The target is a DUF4157 domain-containing protein from Streptomyces.

Target sequence: MKLTVTTHKVSGYRQTQRTAQYLADQAGRLVARSVSGRMPDVQIVLTTARGLAELATAAEAELAGGVDKRALSREMRHAVREARDVAGRAVPLVDGSVLVLVNVDQHRTPDDFAVTLVHELVHAMQFSRKGVSGRIIRDRRHCFGVERQTRRQAREHERLMREEENEAYGREFLARQLIAAAA

Starting binder: IYEHPAFGGDPEEQIEYLRRKLRELERIIEELLRSGSPEDREEAYYYRRRYRRLLIHFDHRLRQYEEEQA

This is the structural model for those sequences.
Amino acid sequence: MKLTVTTHKVSGYRQTQRTAQYLADQAGRLVARSVSGRMPDVQIVLTTARGLAELATAAEAELAGGVDKRALSREMRHAVREARDVAGRAVPLVDGSVLVLVNVDQHRTPDDFAVTLVHELVHAMQFSRKGVSGRIIRDRRHCFGVERQTRRQAREHERLMREEENEAYGREFLARQLIAAAA
Amino acid sequence: IYEHPAFGGDPEEQIEYLRRKLRELERIIEELLRSGSPEDREEAYYYRRRYRRLLIHFDHRLRQYEEEQA
């Protein structure tokens, strides 16, 4: 696995980026030992709320494929409108790696960041499991208007997404080990 | 998604933020459905999906808070 930390549209974050890279490497190892699956290569991007929304939506549109300009604009407007409510996101990429986006304005302490890292890296592990990214692509194609999914498929996606979030939340306690090690 | 709305360190603030946001989404959905237009119904569908996802995060933060009080 290879975890990289970069920035997008943020300034004065060099020390935070260095700390973030250290925590990311430690979080990646810890999650990989504790959660079933295989940790993919991960690109962690520290950005603004708006940057997160734009990068996530662009990546999801590429993942879905066949998204026209009107659908992209609509989904971009939705994402930007709600951007300040999102601390982090994990998006599977077409090459099999994962994009993890972090809204730096929603993290007051390294503890906050460590929790978000663990949470999103659990999702990265989940994306490597059989059938998971295919289901996510199906849901994204539906949302972008490329191809409708059935009501049964939509209900299945909602149930599995709830289970995936339950798993990610259930591992957030691991962040305590990251914080202790950094102290 | 995987939206992760906030942000360790202060569970009571997270719970109140999520409650306020959920009430706001309920209002928006209600207004869009009252309009009756096809465009507003499609927009309401978007917000309904977001509401359901936010409930997942709210339930977890509330459970964490209640466990800390026990």
């Amino acid at each position: 696995m290879k975890l990289t930390v970069t920035t997008h549209k943020v300034s004065g974050y060099r020390q935070t980026q260095r700390t973030a890279q250290y925590l990311a490497d430690q979080a990646g190892r810890l999650v990989a030992r504790s959660v079933s699956g295989r940790m993919p290569d991960v690109q962690i991007v520290l950005t603004t709320a708006r940057g997160l929304a734009e990068l996530a939506t662009a990546a999801e549109a590429e993942l879905a494929g066949g998204v026209d300009k009107r659908a992209l604009s609509r989904e971009m407007r939705h994402a930007v409108r709600e951007a300040r409510d999102v601390a982090g996101r994990a998006v599977p990429l077409v090459d099999g790696s994962v994009l993890v986006l972090v809204n730096v304005d929603q993290h007051r302490t390294p503890d906050d960041f460590a929790v978000t890292l663990v949470h999103e890296l659990v999702h990265a592990m989940q994306f490597s499991r059989k059938g998971v990214s295919g289901r996510i692509i199906r849901d994204r194609r539906h949302c972008f208007g490329v191809e409708r999914q059935t009501r049964r498929q939509a209900r299945e996606h909602e149930r599995l997404m709830r289970e995936e979030e339950n798993e990610a939340y259930g591992r957030e306690f691991l962040a305590r080990q990251l914080i202790a090690a950094a102290a | 998604i995987y939206e992760h709305p906030a942000f360790g360190g202060d569970p009571e603030e997270q719970i109140e933020y999520l409650r306020r946001k959920l009430r706001e989404l309920e209002r928006i959905i209600e207004e869009l459905l009252r309009s009756g237009s096809p465009e507003d119904r499609e927009e309401a569908y978007y917000y309904r999906r977001r509401y359901r996802r936010l409930l997942i995060h709210f339930d977890h933060r509330l459970r964490q808070y209640e466990e800390e009080q026990a």

Every structure and binding outcome here comes from computation, and none has been measured.

## Trial 1: Positions 6 and 53

We begin with A6I/R53I, and predicted affinity is about unchanged. In a binder loop, Ala6 only grazes target Ala87, whereas isoleucine rests against target Asp85 and Gln106 and makes a backbone hydrogen bond to Asp85. On the binder's second helix, replacing Arg53 removes a positive charge near target Arg140, but also gives up contact with Met161. Gains and losses may cancel, or both may be small. The starting design remains the parent.

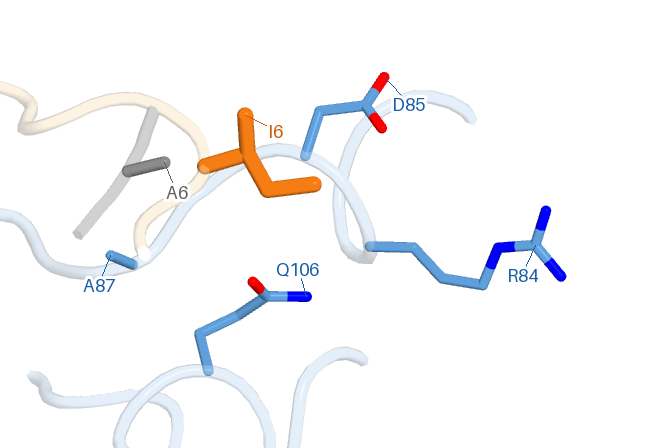
A6I near target Arg84, Asp85, Ala87 and Gln106, with the old side chain in gray, the new one in orange and target residues in blue. Each close-up shows one of several predicted models, with close polar atoms joined by dashes; the text follows the consensus of the predictions, so the two can differ.

## Trial 2: Position 7

F7L leaves predicted binding much as it was. This loop residue trades phenylalanine's contact with target Ala87 for leucine's with Asp112. Elsewhere, binder His57 meets target Glu165, and binder Gln64 hydrogen-bonds to target Glu172. Exchanging one hydrophobic side chain for another brings no clear benefit, so the parent stays.

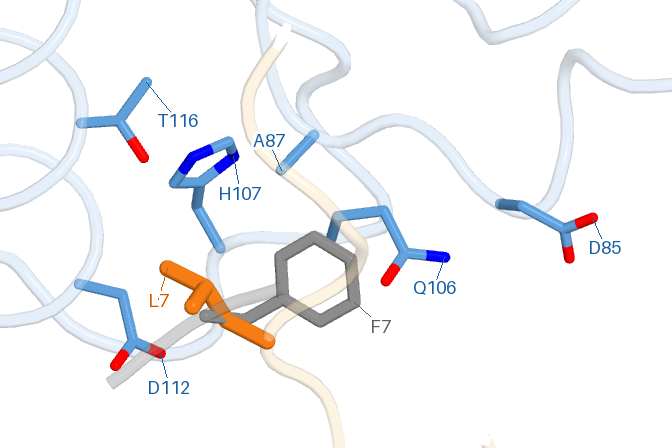
F7L with target Ala87, Asp112 and Thr116 among its neighbours.

## Trial 3: Positions 4 and 24

H4Y/E24R is predicted to boost binding. Position 4 lies on the binder's strand, whose backbone pairs with target Ala87 and Gly88. Histidine already touches target His119 and Tyr169 and hydrogen-bonds to Glu172. Tyrosine keeps all of that, and its larger ring also fits against Gly88 and Thr116. Elsewhere, the backbone of binder Ile1 gains a hydrogen bond to target Arg89, and binder Arg61 exchanges its salt bridge with target Glu172 for a hydrogen bond to Tyr169.

Position 24, on the first helix, has no lasting target contact before or after. Better filling by tyrosine is therefore the likelier explanation, though this trial cannot separate the mutations. Both go into the new parent.

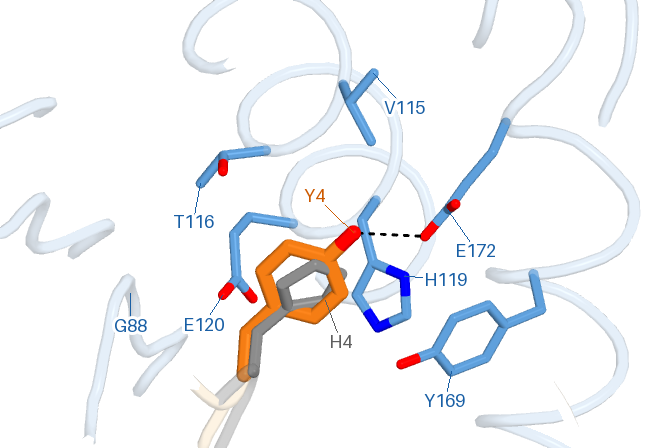
H4Y among target Gly88, Thr116, His119, Tyr169 and Glu172.

## Trial 4: Positions 2 and 3

With Y2N/E3K, predicted affinity decreases sharply. Binder Tyr2, just before the strand, nestles among target His123, Phe127, Ile136 and Met161 and hydrogen-bonds to Glu164. That largely hydrophobic site suits a ring with a polar tip. The small, polar asparagine instead bonds to target Glu82 and Arg89.

The binder also shifts. Its Glu3 lay against target Val86 and formed a salt bridge with Arg89, but Lys3 takes over Tyr4's backbone pairing and reaches target Glu172. The strand appears to slip by one residue, perhaps from losing the aromatic anchor, from lysine's attraction to Glu172, or both. We keep the parent.

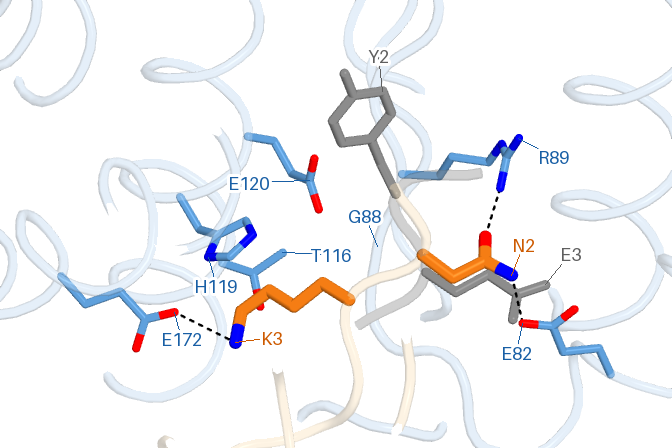
Y2N/E3K, with the old binder laid onto the new pose, near target Glu82, Arg89, His119 and Glu172.

## Trial 5: Positions 4 and 53

The Y4N/R53K variant is less likely to bind, by the model. Asparagine preserves the strand's backbone pairing, but loses tyrosine's contacts with target Thr116, His119 and Tyr169 and its hydrogen bond to Glu172. Binder Lys53 still touches target Met161, but lacks the salt bridges that Arg53 makes in this parent to target Asp139 and Glu158. Losing the ring is a plausible cause, although the lysine may contribute. Neither mutation is kept.

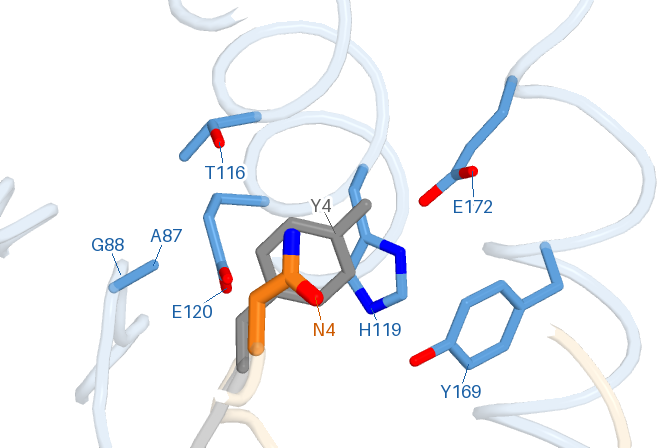
Y4N beside target Ala87, Gly88, Thr116, His119, Tyr169 and Glu172.

## Trial 6: Position 46

Y46W makes little difference to predicted affinity. On the binder's second helix, Tyr46 leans against target His78. Tryptophan keeps that contact, extends to target Glu82 and adds hydrogen bonds to Glu75 and His78. The contacts do not explain why this richer set brings no gain. The parent stands.

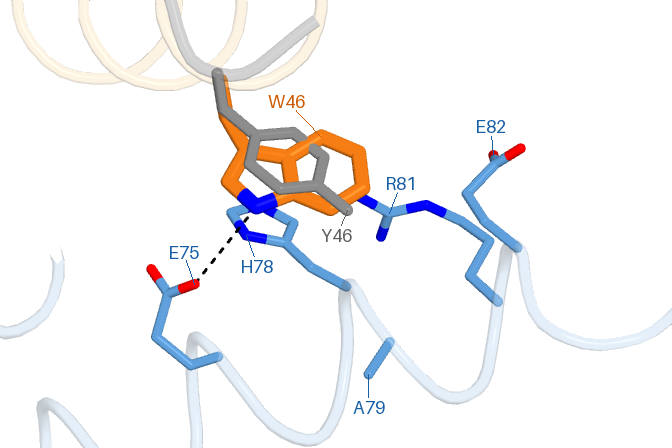
Y46W facing target Glu75, His78 and Glu82.

## Trial 7: Position 68

After E68R, the design is about as likely to bind, by the model. Binder Glu68, near the end of the second helix, only brushes target Arg176, and arginine finds no stable partner. The position seems too peripheral for its charge to matter, and the mutation is dropped.

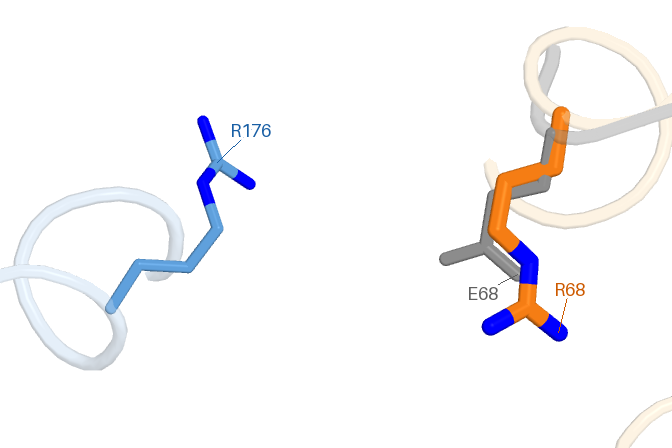
E68R shown with target Arg176.

## Trial 8: Position 53

R53E has essentially no effect on predicted binding. Binder Arg53 forms salt bridges with target Asp139 and Glu158, but also sits near the positive Arg140. Glutamate loses both the bridges and that repulsion while still touching target Met161, and binder Arg52 picks up Glu158. This patch of mixed charge apparently accepts either sign, which also points toward Y4N as the main cost in trial 5. The parent is unchanged.

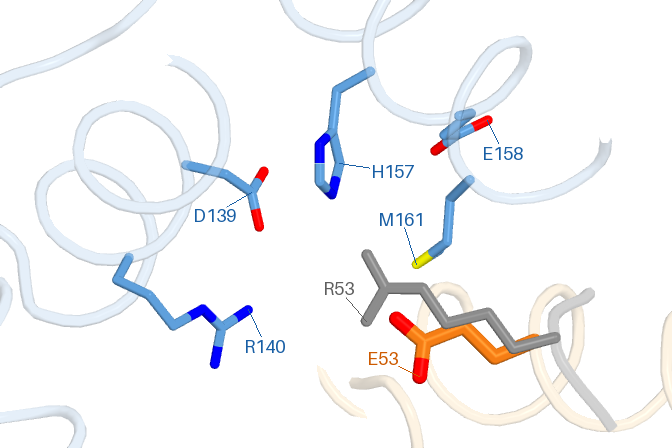
R53E near target Asp139, Arg140, Glu158 and Met161.

## Trial 9: Position 7

With F7H, predicted affinity increases. In the parent, binder Phe7 lies against target Ala87 and Asp112. Histidine keeps the Asp112 contact, touches Val115 in place of Ala87, and hydrogen-bonds to Thr116. Binder Lys21 and Arg61 lose some close contact elsewhere.

Recall that leucine also reached target Asp112, without benefit. Neither leucine nor phenylalanine can hydrogen-bond through its side chain, so this partly polar site probably rewards histidine for doing so. F7H joins H4Y/E24R in the parent.

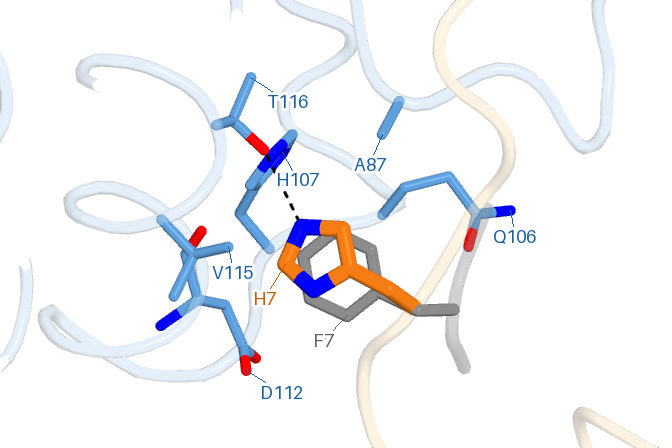
F7H beside target Ala87, Asp112, Val115 and Thr116.

## Trial 10: Position 17

Y17Q leaves predicted affinity level. Tyr17, on the binder's first helix, touches and hydrogen-bonds to target Asp85, while glutamine makes no persistent contact. That interaction seems dispensable, perhaps because binder Lys21 also engages Asp85. The parent retains its tyrosine.

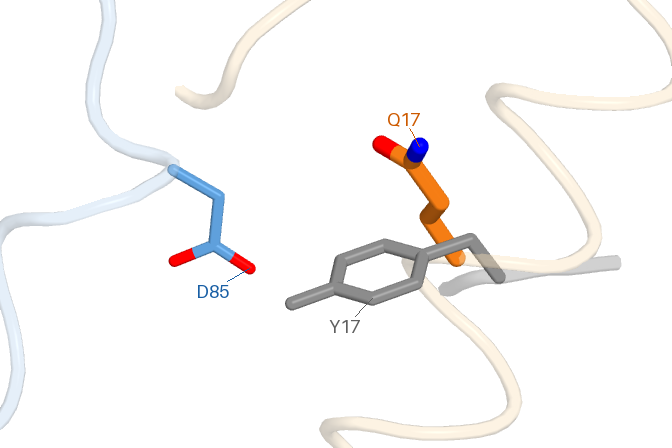
Y17Q shown with target Asp85.

## Trial 11: Positions 3 and 45

E3L/Y45D is predicted neither to boost nor to diminish binding. On the binder's strand, leucine still lies against target Val86 and Arg89, though it cannot make glutamate's salt bridge to Arg89. Position 45, on the second helix, has no regular target contact in either form. Binder Tyr2 gains a hydrogen bond to target Arg135, and binder Arg52 a salt bridge to target Glu158, which might offset any loss. Neither mutation is carried forward.

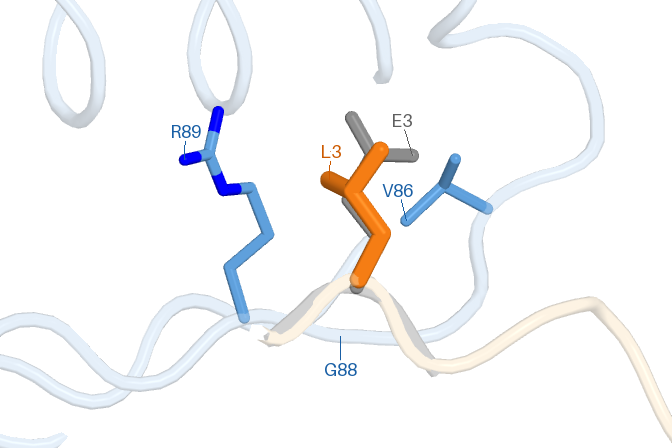
E3L against target Val86, Gly88 and Arg89.

## Trial 12: Positions 3 and 42

With E3L/E42R, predicted affinity again holds steady. Binder Leu3 behaves as before, and Tyr2 again reaches target Arg135. Position 42 on the second helix stays out of the interface with either charge. Together, these trials suggest that the salt bridge to target Arg89 is optional. We stay with the parent.

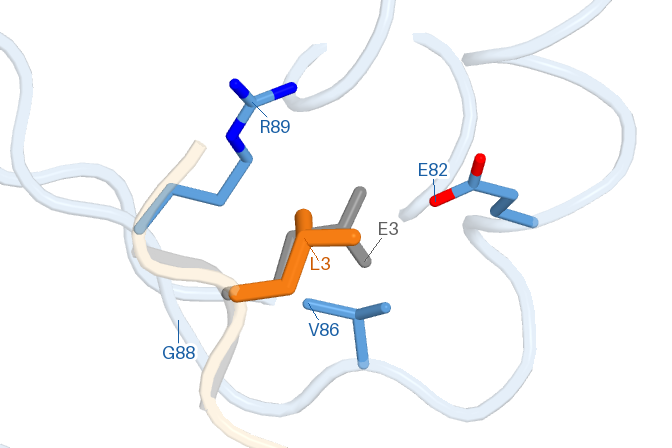
E3L with target Glu82, Val86, Gly88 and Arg89.

## Trial 13: Positions 43 and 61

E43Y/R61K is predicted to diminish binding. Both positions are on the binder's second helix. Glu43 hydrogen-bonds to target His78 and forms a salt bridge with Arg81, a natural match for a carboxylate. The bulky, neutral tyrosine hardly reaches His78, and binder Tyr47 loses its own hydrogen bond to Arg81. At position 61, the shorter lysine fails to keep arginine's hydrogen bond to target Tyr169. Either mutation could be responsible, and both are discarded.

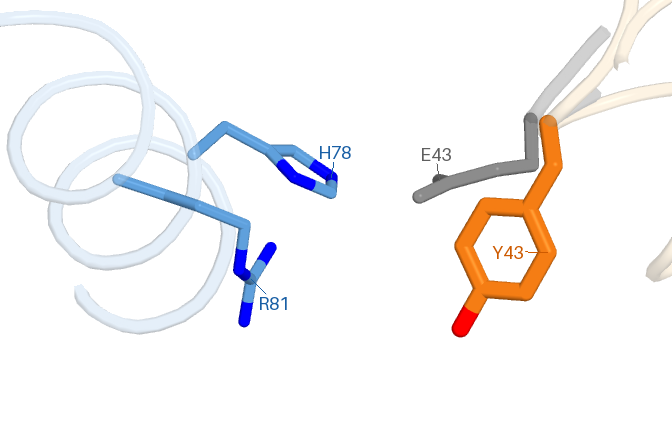
E43Y opposite target His78 and Arg81.

## Trial 14: Position 3

E3R produces no appreciable change in predicted affinity. Binder Arg3 puts a positive charge beside target Arg89, where glutamate had a salt bridge, yet it still lies along Val86 and Arg89. Glutamate, leucine and arginine all offer a nonpolar stretch of side chain, which may matter more here than charge. Positive charge at this position is thus unlikely to explain trial 4 by itself. The parent keeps Glu3.

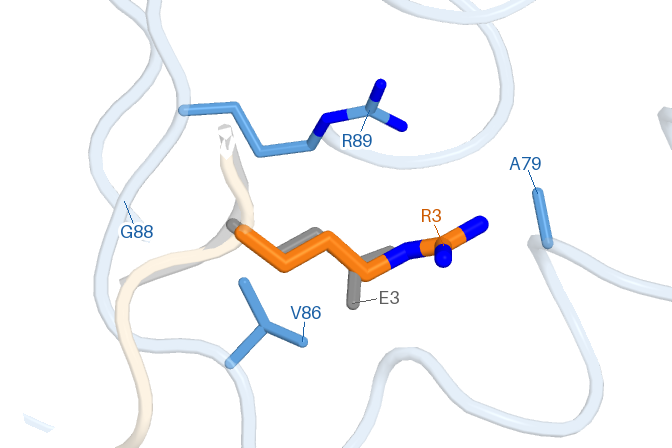
E3R near target Val86, Gly88 and Arg89.

## Trial 15: Positions 4 and 49

The Y4H/R49H variant is far less likely to bind, by the model. Binder His4 retains the backbone pairing and the hydrogen bond to target Glu172, but loses Thr116 and Tyr169. On the second helix, binder Arg49 forms salt bridges with target Asp139 and Glu158, while the shorter, mostly neutral histidine only skims Glu158. Poorer filling at position 4 would fit trials 3 and 5, and the lost bridges probably add to it, but we cannot apportion the drop. The parent is retained.

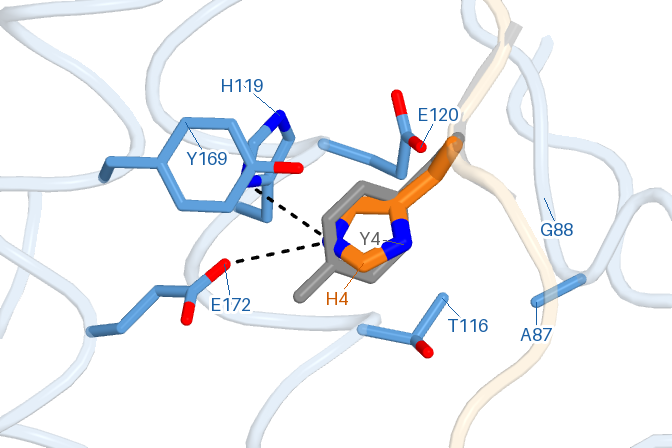
Y4H among target Gly88, Thr116, His119, Tyr169 and Glu172.

## The resulting design

The best design carries H4Y/F7H/E24R, and its predicted binding is far better than that of the starting binder.

Final binder: IYEYPAHGGDPEEQIEYLRRKLRRLERIIEELLRSGSPEDREEAYYYRRRYRRLLIHFDHRLRQYEEEQA

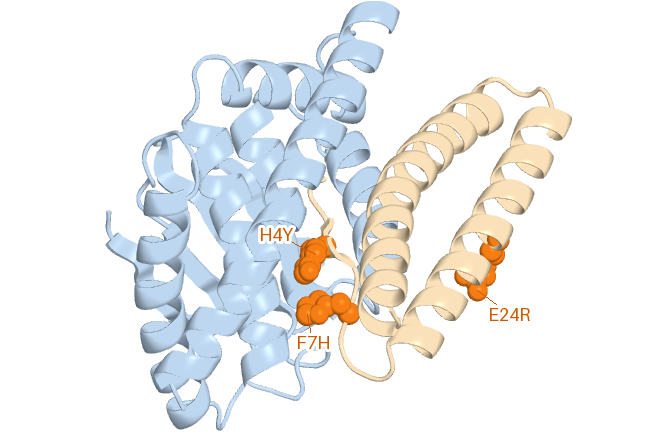
The whole final complex, with the target in pale blue, the binder in pale orange and the side chains that differ from the start as orange spheres.

## What this target wants

The predictions favor a binder strand paired with target Ala87 and Gly88, supported by rings that can also hydrogen-bond. Binder Tyr2 occupies the site around target Phe127 and Ile136, Tyr4 reaches from target Thr116 to Tyr169 and Glu172, and His7 bonds to target Thr116. Of these, only the benefit of His7 is isolated by a single mutation.

Along the second helix, they favor keeping charged side chains that reach their partners: Glu43 for target His78 and Arg81, Arg49 for target Asp139 and Glu158, and Arg61 for target Tyr169. That evidence comes from paired mutations. Binder positions 3, 17, 46, 53 and 68 look more tolerant, and extra contacts alone need not help.

The changes to avoid, by these predictions, are shrinking the tyrosines at binder positions 2 and 4, shifting the strand's pairing, and removing the polar interactions at positions 43, 49 and 61.